The binder covers a surface built from the short strands of an RNI-like protein from Gigasporaceae and the loops next to them. Aspartates and lysines are spread across this face, among serines and a few exposed aromatic and aliphatic side chains. The target sequence, which may be one domain of the protein, is: MKYLNISYCKNITDKSIYEIAESCHSLEFLYIAGLKYINESIAHLSPNIRYLDLAFCHNITNGVISKIARLYSNLEYIDLSGCKNITDVSICDIAHYCQKLEHFDISSCDISDLAIEKIATSSNNLKFLNIQLCGGISENAVKKLNSNIKVKGID

The starting design, an 87-residue minibinder, is: MELLGKLKLRFADDPDEIVTVKVTEEEFYALKFLERYQDALEANGRPSSDDDDDEVLAEREAVEEWARGQSEDLYNRIFNARYEIVD

Predicted complex (target, then binder):
């Protein structure tokens, strides 16, 4: 099984995700948006993950994202939109370790120019960046991004 | 509550028209949450139903309240046509 979408399914917990990890060693595409009770288990999935949707997962922390960044080095797509418990630390770790990243959605996250500057220097394959409603990002930071990146949230 | 910016919407009933609206941070959150929820329903072949999570219900209500504050036309389009957040 390479593809699983359980986004917005009721009552999914870390226990549920651990069970998936034990049975699904080939996952590449995982959509688990809106699962408000998960955190630690997402760092125990298949290392082959390429697409990871974590939008609106309220329990996810910087510590877990740091583990994901190191473990899922094949990551091409990540959506962290609306993850209110992460900061620049998470974004910088993804930018630093996920060298295949092409699509990065961090809209509605509590981040600053530091995260953008790290993306600018470290995310060399990035094609799409969403920073809508991030509040603290300056035009000067955005100008440091490679011009090939389509940036959403600067209009 | 602070207005943070403009948001561009496209609706399935007229995909060539771009509708620009002004949203607060909370309104953007609700609109994006609901857009992604609807994407998940389509990807899984699931209809929207009364077994929805409490958060889904709360964010749908927030979008409904916001849309009524805009216009009756926008309200009807939000809940009778698929919308997507575009550039």
């Amino acid at each position: 099984m390479k593809y699983l979408n359980i986004s917005y399914c009721k009552n999914i917990t870390d226990k549920s995700i651990y069970e998936i990890a034990e049975s699904c060693h080939s996952l590449e595409f995982l959509y688990i948006a809106g699962l408000k009770y998960i955190n630690e288990s997402i760092a125990h999935l298949s290392p082959n993950i390429r697409y990871l949707d974590l939008a609106f997962c309220h329990n996810i922390t910087n510590g877990v994202i740091s583990k994901i960044a190191r473990l899922y080095s094949n990551l091409e797509y990540i959506d962290l939109s609306g993850c209110k418990n992460i900061t620049d630390v998470s974004i910088c770790d993804i930018a630093h370790y996920c060298q295949k990243l092409e699509h990065f959605d961090i809209s509605s996250c509590d981040i600053s120019d530091l995260a953008i500057e790290k993306i600018a220097t470290s995310s060399n394959n990035l094609k799409f960046l969403n920073i809508q409603l991030c509040g603290g990002i300056s035009e000067n930071a955005v100008k440091k991004l490679n011009s090939n990146i389509k940036v959403k949230g600067i209009d | 509550m602070e207005l943070l910016g403009k948001l561009k919407l496209r609706f399935a009933d007229d995909p060539d028209e771009i509708v620009t609206v002004k949203v607060t941070e909370e309104e953007f959150y609700a609109l994006k949450f609901l857009e992604r929820y609807q994407d998940a329903l389509e990807a899984n072949g699931r209809p929207s139903s009364d077994d929805d999570d409490d958060e889904v219900l709360a964010e749908r209500e927030a979008v409904e309240e916001w849309a009524r504050g805009q216009s009756e036309d926008l309200y009807n389009r939000i809940f009778n046509a698929r919308y997507e957040i575009v550039d």

All structures and binding effects here are computed, not measured, and may be mistaken. Each variant is made from the baseline, the best design so far, and compared with it.

D51S changes a binder loop aspartate whose backbone hydrogen-bonds to target Lys10. Carrying it, the binder forms a predicted interaction that about matches the baseline's. Ser51 only grazes Lys10, so that hydrogen bond seems to contribute little. The baseline stays.

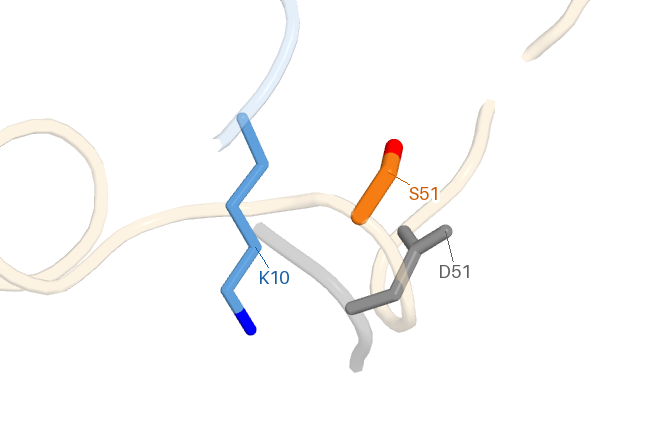
D51S beside target Lys10, with the old side chain gray, the new one orange and the target's residues blue. Here and below, any dashes link polar atoms that lie close in one sampled model; the text goes by what most predictions agree on, which may be fewer bonds.

D53T/D87Q replaces binder loop aspartates that form salt bridges with target Lys36 and Lys150, respectively. Following these substitutions, the binder is expected to bind less tightly. Thr53 has no lasting contact, and Gln87 only brushes target Gln132, Lys150 and Lys152. Lost charge pairing is the likely cause, though neither substitution is tested alone. The pair is dropped.

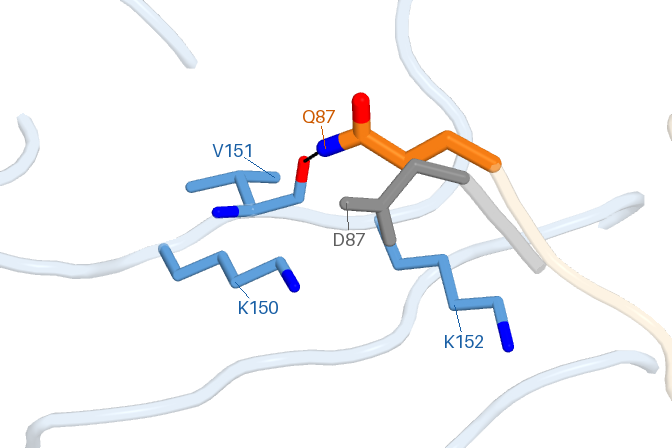
D87Q with target Lys150, Val151 and Lys152.

Y29D sits in the binder's first helix, where the tyrosine lies against target Phe56, Gly82 and Lys84 and hydrogen-bonds to His58. The variant is probably a stronger binder, by prediction. Asp29 still meets Phe56, and now forms a salt bridge with Lys84 and a hydrogen bond to Ser108. A carboxylate seems to suit this lysine better than a ring does. Y29D enters the baseline.

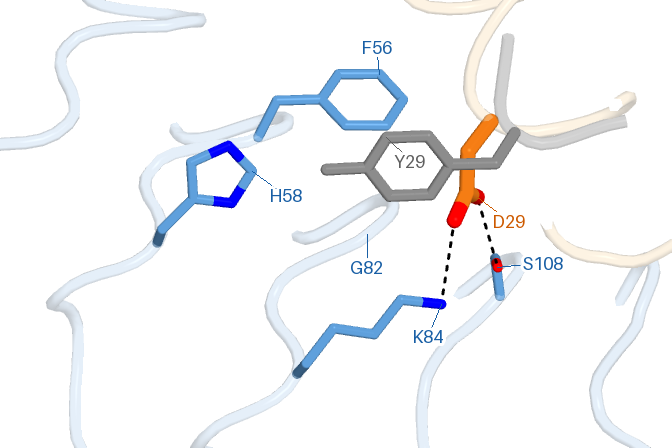
Y29D among target Phe56, His58, Gly82, Lys84 and Ser108.

K32R alters a first-helix lysine that rests on target Phe56 and Ser81, hydrogen-bonds to Ser81 and Ser107, and pairs with Asp105. Think of it as a predicted downgrade to binding. Arg32 keeps Phe56 and Asp105 and also pairs with Asp79, but loses the serines. The broad guanidinium may fit this polar niche less well than a compact amine. Lysine stays.

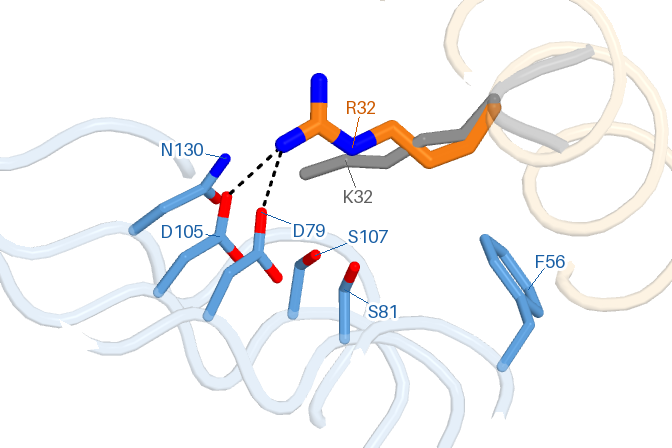
K32R with target Phe56, Asp79, Ser81, Asp105, Ser107 and Asn130.

D29A removes the binder carboxylate that engages target Lys84 and Ser108 beside Phe56. With it, the modelled interaction is weaker than the baseline's. Ala29 hardly reaches Phe56 or Ser108. Elsewhere, binder Glu25 gains contact with target Leu133, while binder Asn44 loses its hydrogen bond to the backbone of target Asn5. Aspartate's advantage over tyrosine thus appears to come from its polar contacts and not simply its smaller size. Asp29 stays.

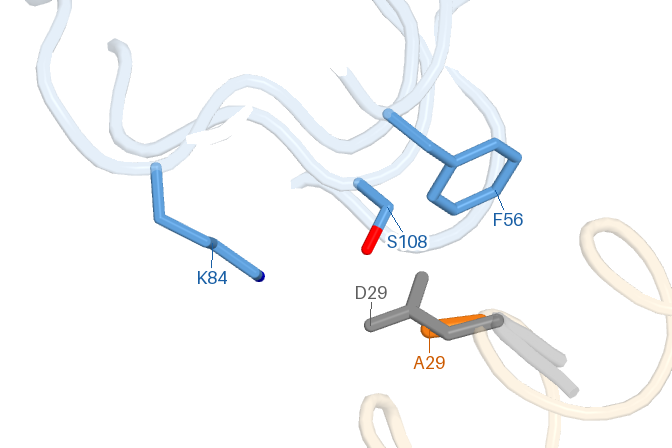
D29A with target Phe56, Lys84 and Ser108.

G5V/T24F changes residues in the binder's first and second strands, both in marginal contact with target Leu133. Following this pair, the binder is predicted to bind far less tightly. It cannot be placed reliably on the target, so the new contacts are unknown. The added bulk may crowd the interface or disturb the binder's fold, and either substitution could be responsible. Both are discarded.

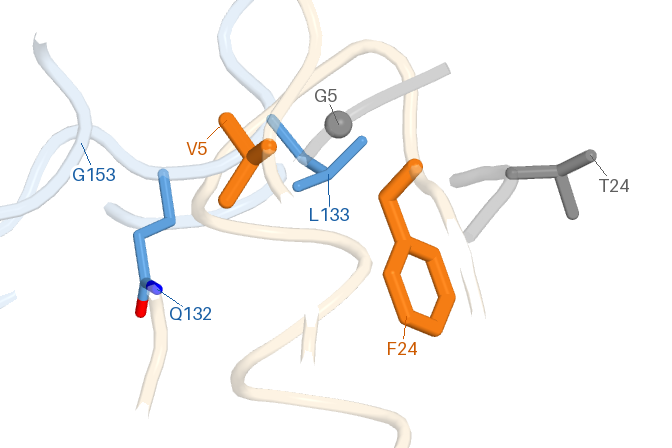
G5V/T24F overlaid on the baseline's pose, near target Gln132, Leu133 and Gly153.

D51E lengthens the binder loop residue whose backbone bonds to target Lys10. The model suggests a binder little different from the baseline. Glu51 keeps that hydrogen bond, and with serine also tolerated, the side chain here seems to matter little. Asp51 stays.

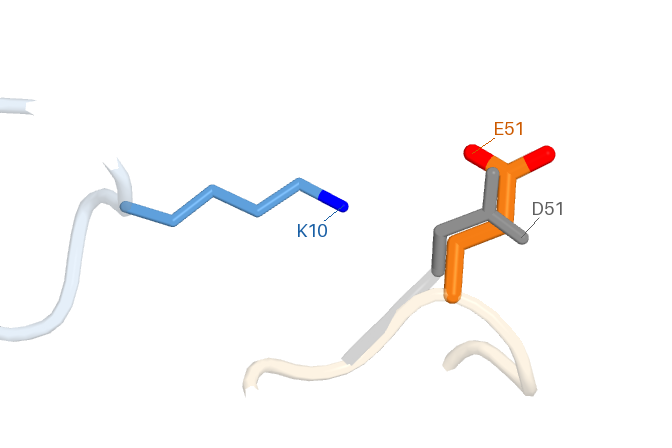
D51E beside target Lys10.

E25R reverses the charge of a first-helix glutamate that forms a salt bridge with target Lys84. Think of it as a computed upgrade to binding. Arg25 pairs with target Asp110, lies against Ser108 and Leu133, and hydrogen-bonds to the backbone of Cys109, Leu133 and Cys134. Binder Leu3 also settles onto target Leu133 and Gly135, while binder Phe33 loses a backbone hydrogen bond to target Tyr8. The arginine's network apparently outweighs the like charge of nearby Lys84, which still has binder Asp29 as a partner. E25R joins the baseline.

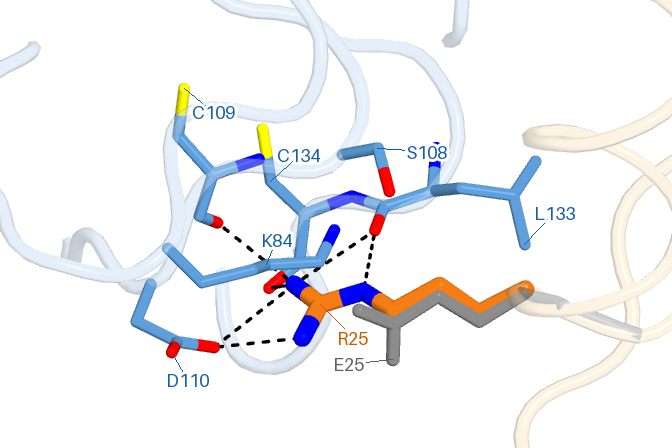
E25R with target Lys84, Ser108, Cys109, Asp110, Leu133 and Cys134.

L3Y replaces the binder loop leucine now resting on target Leu133 and Gly135. Carrying it, the binder is modelled to interact about as strongly as the baseline. Tyr3 keeps Leu133 but not Gly135, and binder Ile85 gains a backbone hydrogen bond to target Lys152. Either side chain seems able to cover Leu133. Leu3 stays.

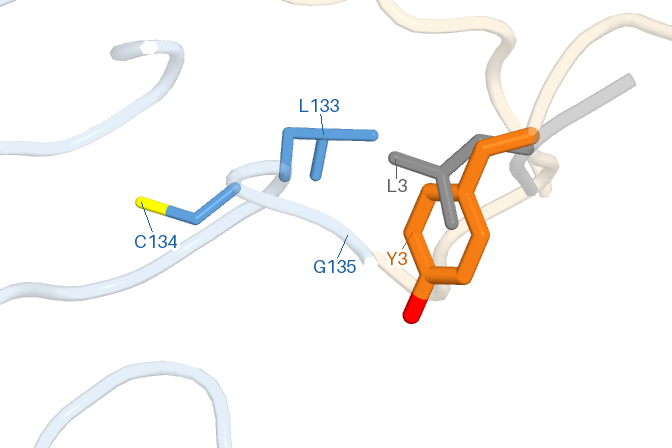
L3Y with target Leu133, Cys134 and Gly135.

I85L changes a residue in the binder's third strand that only skims target Lys152. Following it, the binder should bind about as tightly, the prediction says. Leu85 makes no persistent contact, but there was probably little to lose. The baseline stays.

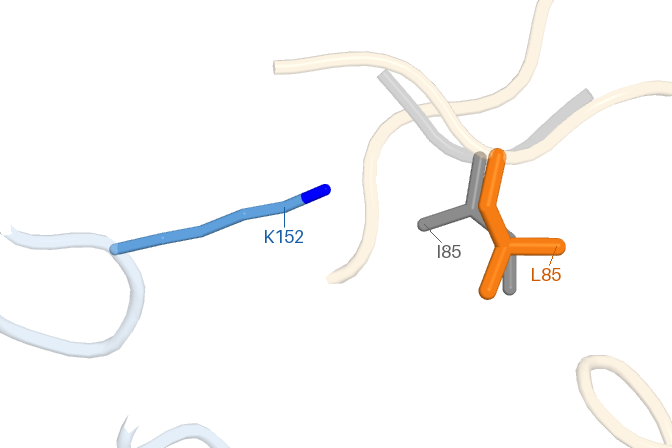
I85L near target Lys152.

F28I replaces a first-helix ring nestled against target Ser107, Ser108, Gln132 and Leu133. The variant is probably a far weaker binder, as computed. No dependable bound arrangement emerges. A shorter, beta-branched side chain plausibly cannot fill the space of the flat ring, and it is also less suited to a helix. Phe28 stays.

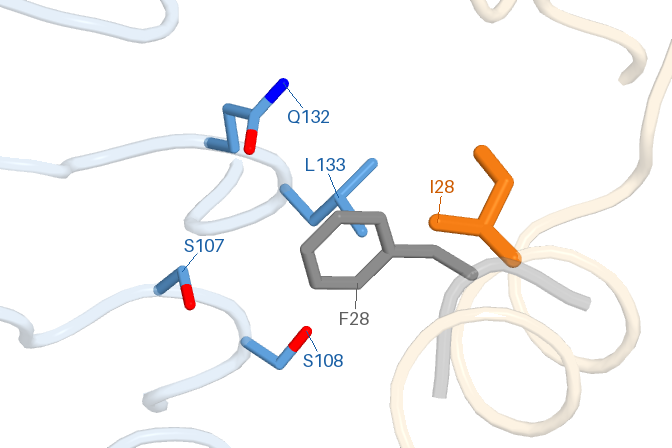
F28I with target Ser107, Ser108, Gln132 and Leu133.

R25F puts a ring in place of the binder arginine that engages target Asp110 and the nearby loop backbones. Think of it as a large predicted downgrade. Phe25 touches only Leu133. Binder Leu3 loses its contacts and binder Lys32 its bond to target Ser81, and backbone bonds gained by binder Phe33 and Ile85 do not appear to compensate. Phenylalanine, like the earlier glutamate, cannot donate side-chain hydrogen bonds, which this site seems to favor. Arg25 stays.

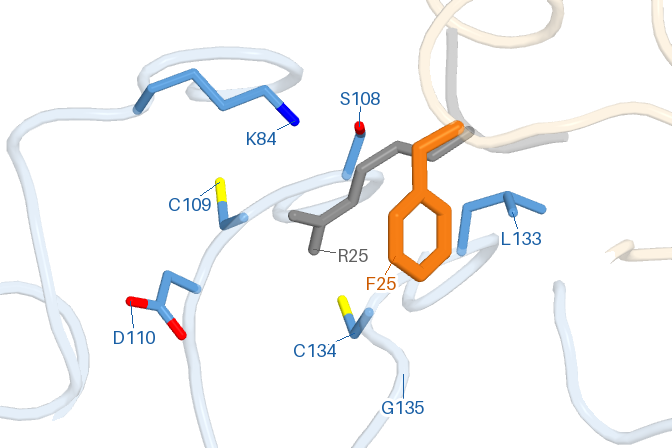
R25F with target Lys84, Ser108, Cys109, Asp110, Leu133, Cys134 and Gly135.

R36K/D52E changes a first-helix arginine that leans on target Tyr8 and pairs with target Asp53 and Asp79, along with a loop aspartate that grazes target Lys10. Carrying both, the binder forms a stronger predicted interaction. Binder Lys36 keeps the arginine's partners and adds target Ala55, while Glu52 remains marginal. Binder Phe33 regains its backbone bond to Tyr8, and binder Lys32 loses its bond to Ser81. Lysine may fit more snugly, but the gain cannot be assigned to either substitution. Both enter the baseline.

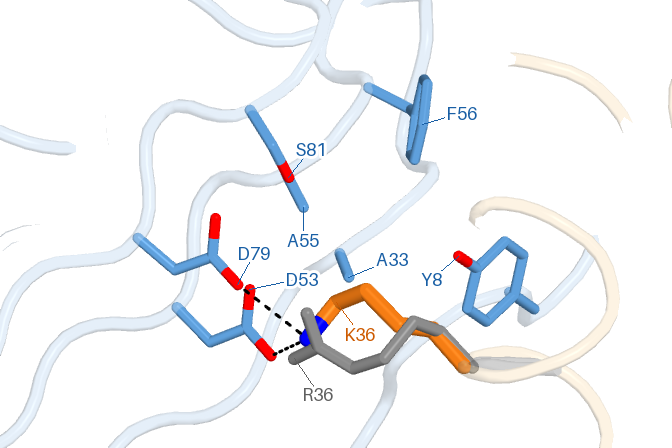
R36K with target Tyr8, Ala33, Asp53, Ala55, Phe56, Asp79 and Ser81.

I78L lies in the binder's third helix, where the isoleucine has no regular contact with the target. Following it, the binder is expected to bind about as tightly as before. Leu78 makes none either, consistent with a conservative swap away from the interface. Ile78 stays.

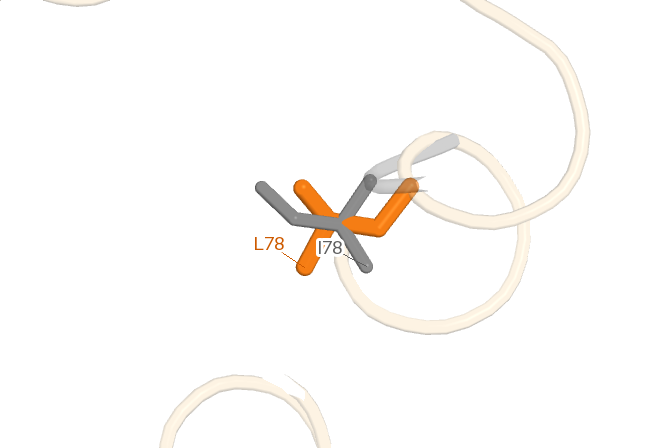
I78L, with no target residue near enough to draw.

L7I/Y37W changes a first-strand leucine that brushes target Gln132 and a first-helix tyrosine lying against target Tyr8. By prediction, this binder is probably no different from the baseline. Ile7 skims Gln132 and Leu133, Trp37 still lies on Tyr8, and binder Asp51 loses its backbone bond to target Lys10. The larger ring finds no new partner, which may explain the result. Neither is kept.

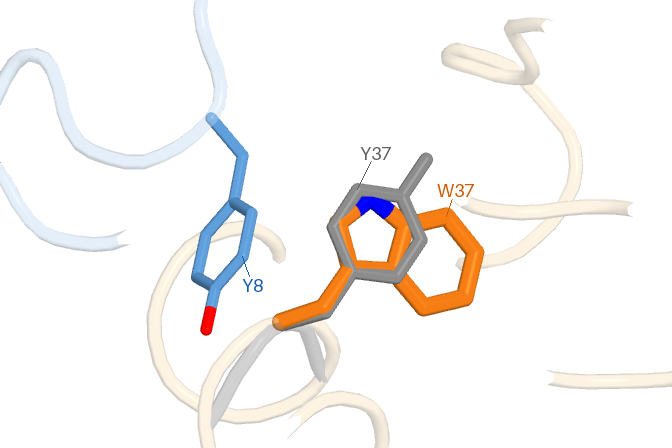
Y37W against target Tyr8.

F33M replaces a first-helix ring that contacts target Tyr8 and Phe56, with its backbone bonded to Tyr8. Think of it as a modelled downgrade. Met33 keeps these contacts, and binder Lys32, Glu55 and Val56 gain others with target Ser81, Lys36 and Tyr8, respectively. The contacts alone do not explain the loss, though a rigid ring may suit aromatic neighbors better than a flexible chain. Phe33 stays.

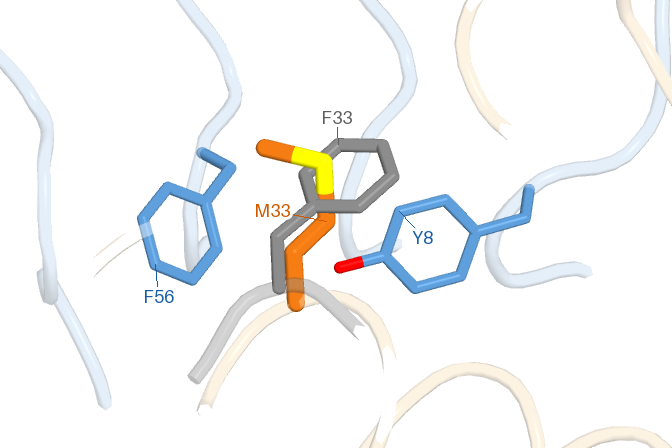
F33M with target Tyr8 and Phe56.

Y37R/I85V changes the binder tyrosine on target Tyr8 and the isoleucine whose backbone currently bonds to target Lys152. Carrying both, the binder forms a predicted interaction on a par with the baseline's. Arg37 still lies on Tyr8, while Val85 has no lasting contact. Binder Arg46 gains a bond to the Tyr8 backbone, binder Phe33 loses its own, and binder Asp51 trades its backbone bond for packing against target Cys9 and Lys10. These shifts may roughly cancel, and the baseline stays.

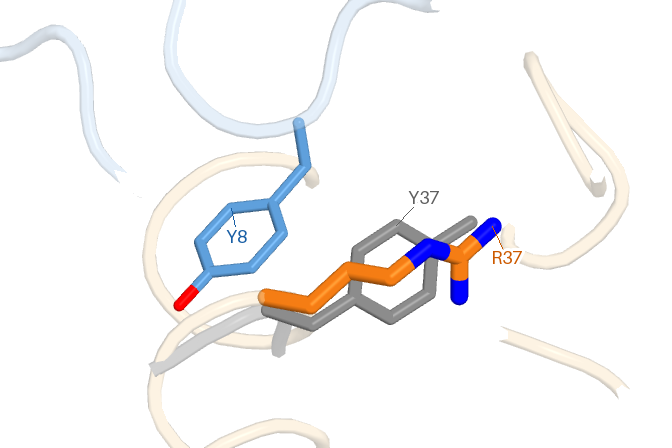
Y37R against target Tyr8.

The best design carries E25R/Y29D/R36K/D52E and is predicted to bind far better than the start, with a confidently modelled interface. Its sequence is: MELLGKLKLRFADDPDEIVTVKVTREEFDALKFLEKYQDALEANGRPSSDDEDDEVLAEREAVEEWARGQSEDLYNRIFNARYEIVD

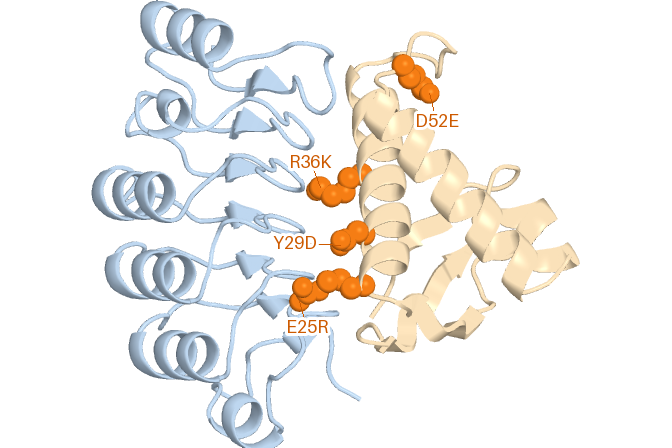
The final complex, with the target pale blue, the binder pale orange and the side chains that differ from the start as orange spheres.

The predictions favor an interface carried by the binder's first helix. They favor arginine at 25, reaching target Asp110 and the loop backbones, and aspartate at 29, facing target Lys84 and Ser108. Phenylalanine is preferred at 28, against target Gln132 and Leu133, and at 33, against target Tyr8 and Phe56. Lysine suits 32, beside target Asp105 and Ser107, and also 36, beside target Asp53 and Asp79, though there it is tested only together with Glu52. Binder positions 3, 7, 37, 51, 78 and 85 tolerate the substitutions tried. The predictions argue against giving up the rings at 28 or 33, placing a nonpolar residue at 25 or 29, or using arginine at 32. They also disfavor adding bulk at both 5 and 24, or neutralizing both binder Asp53 and Asp87.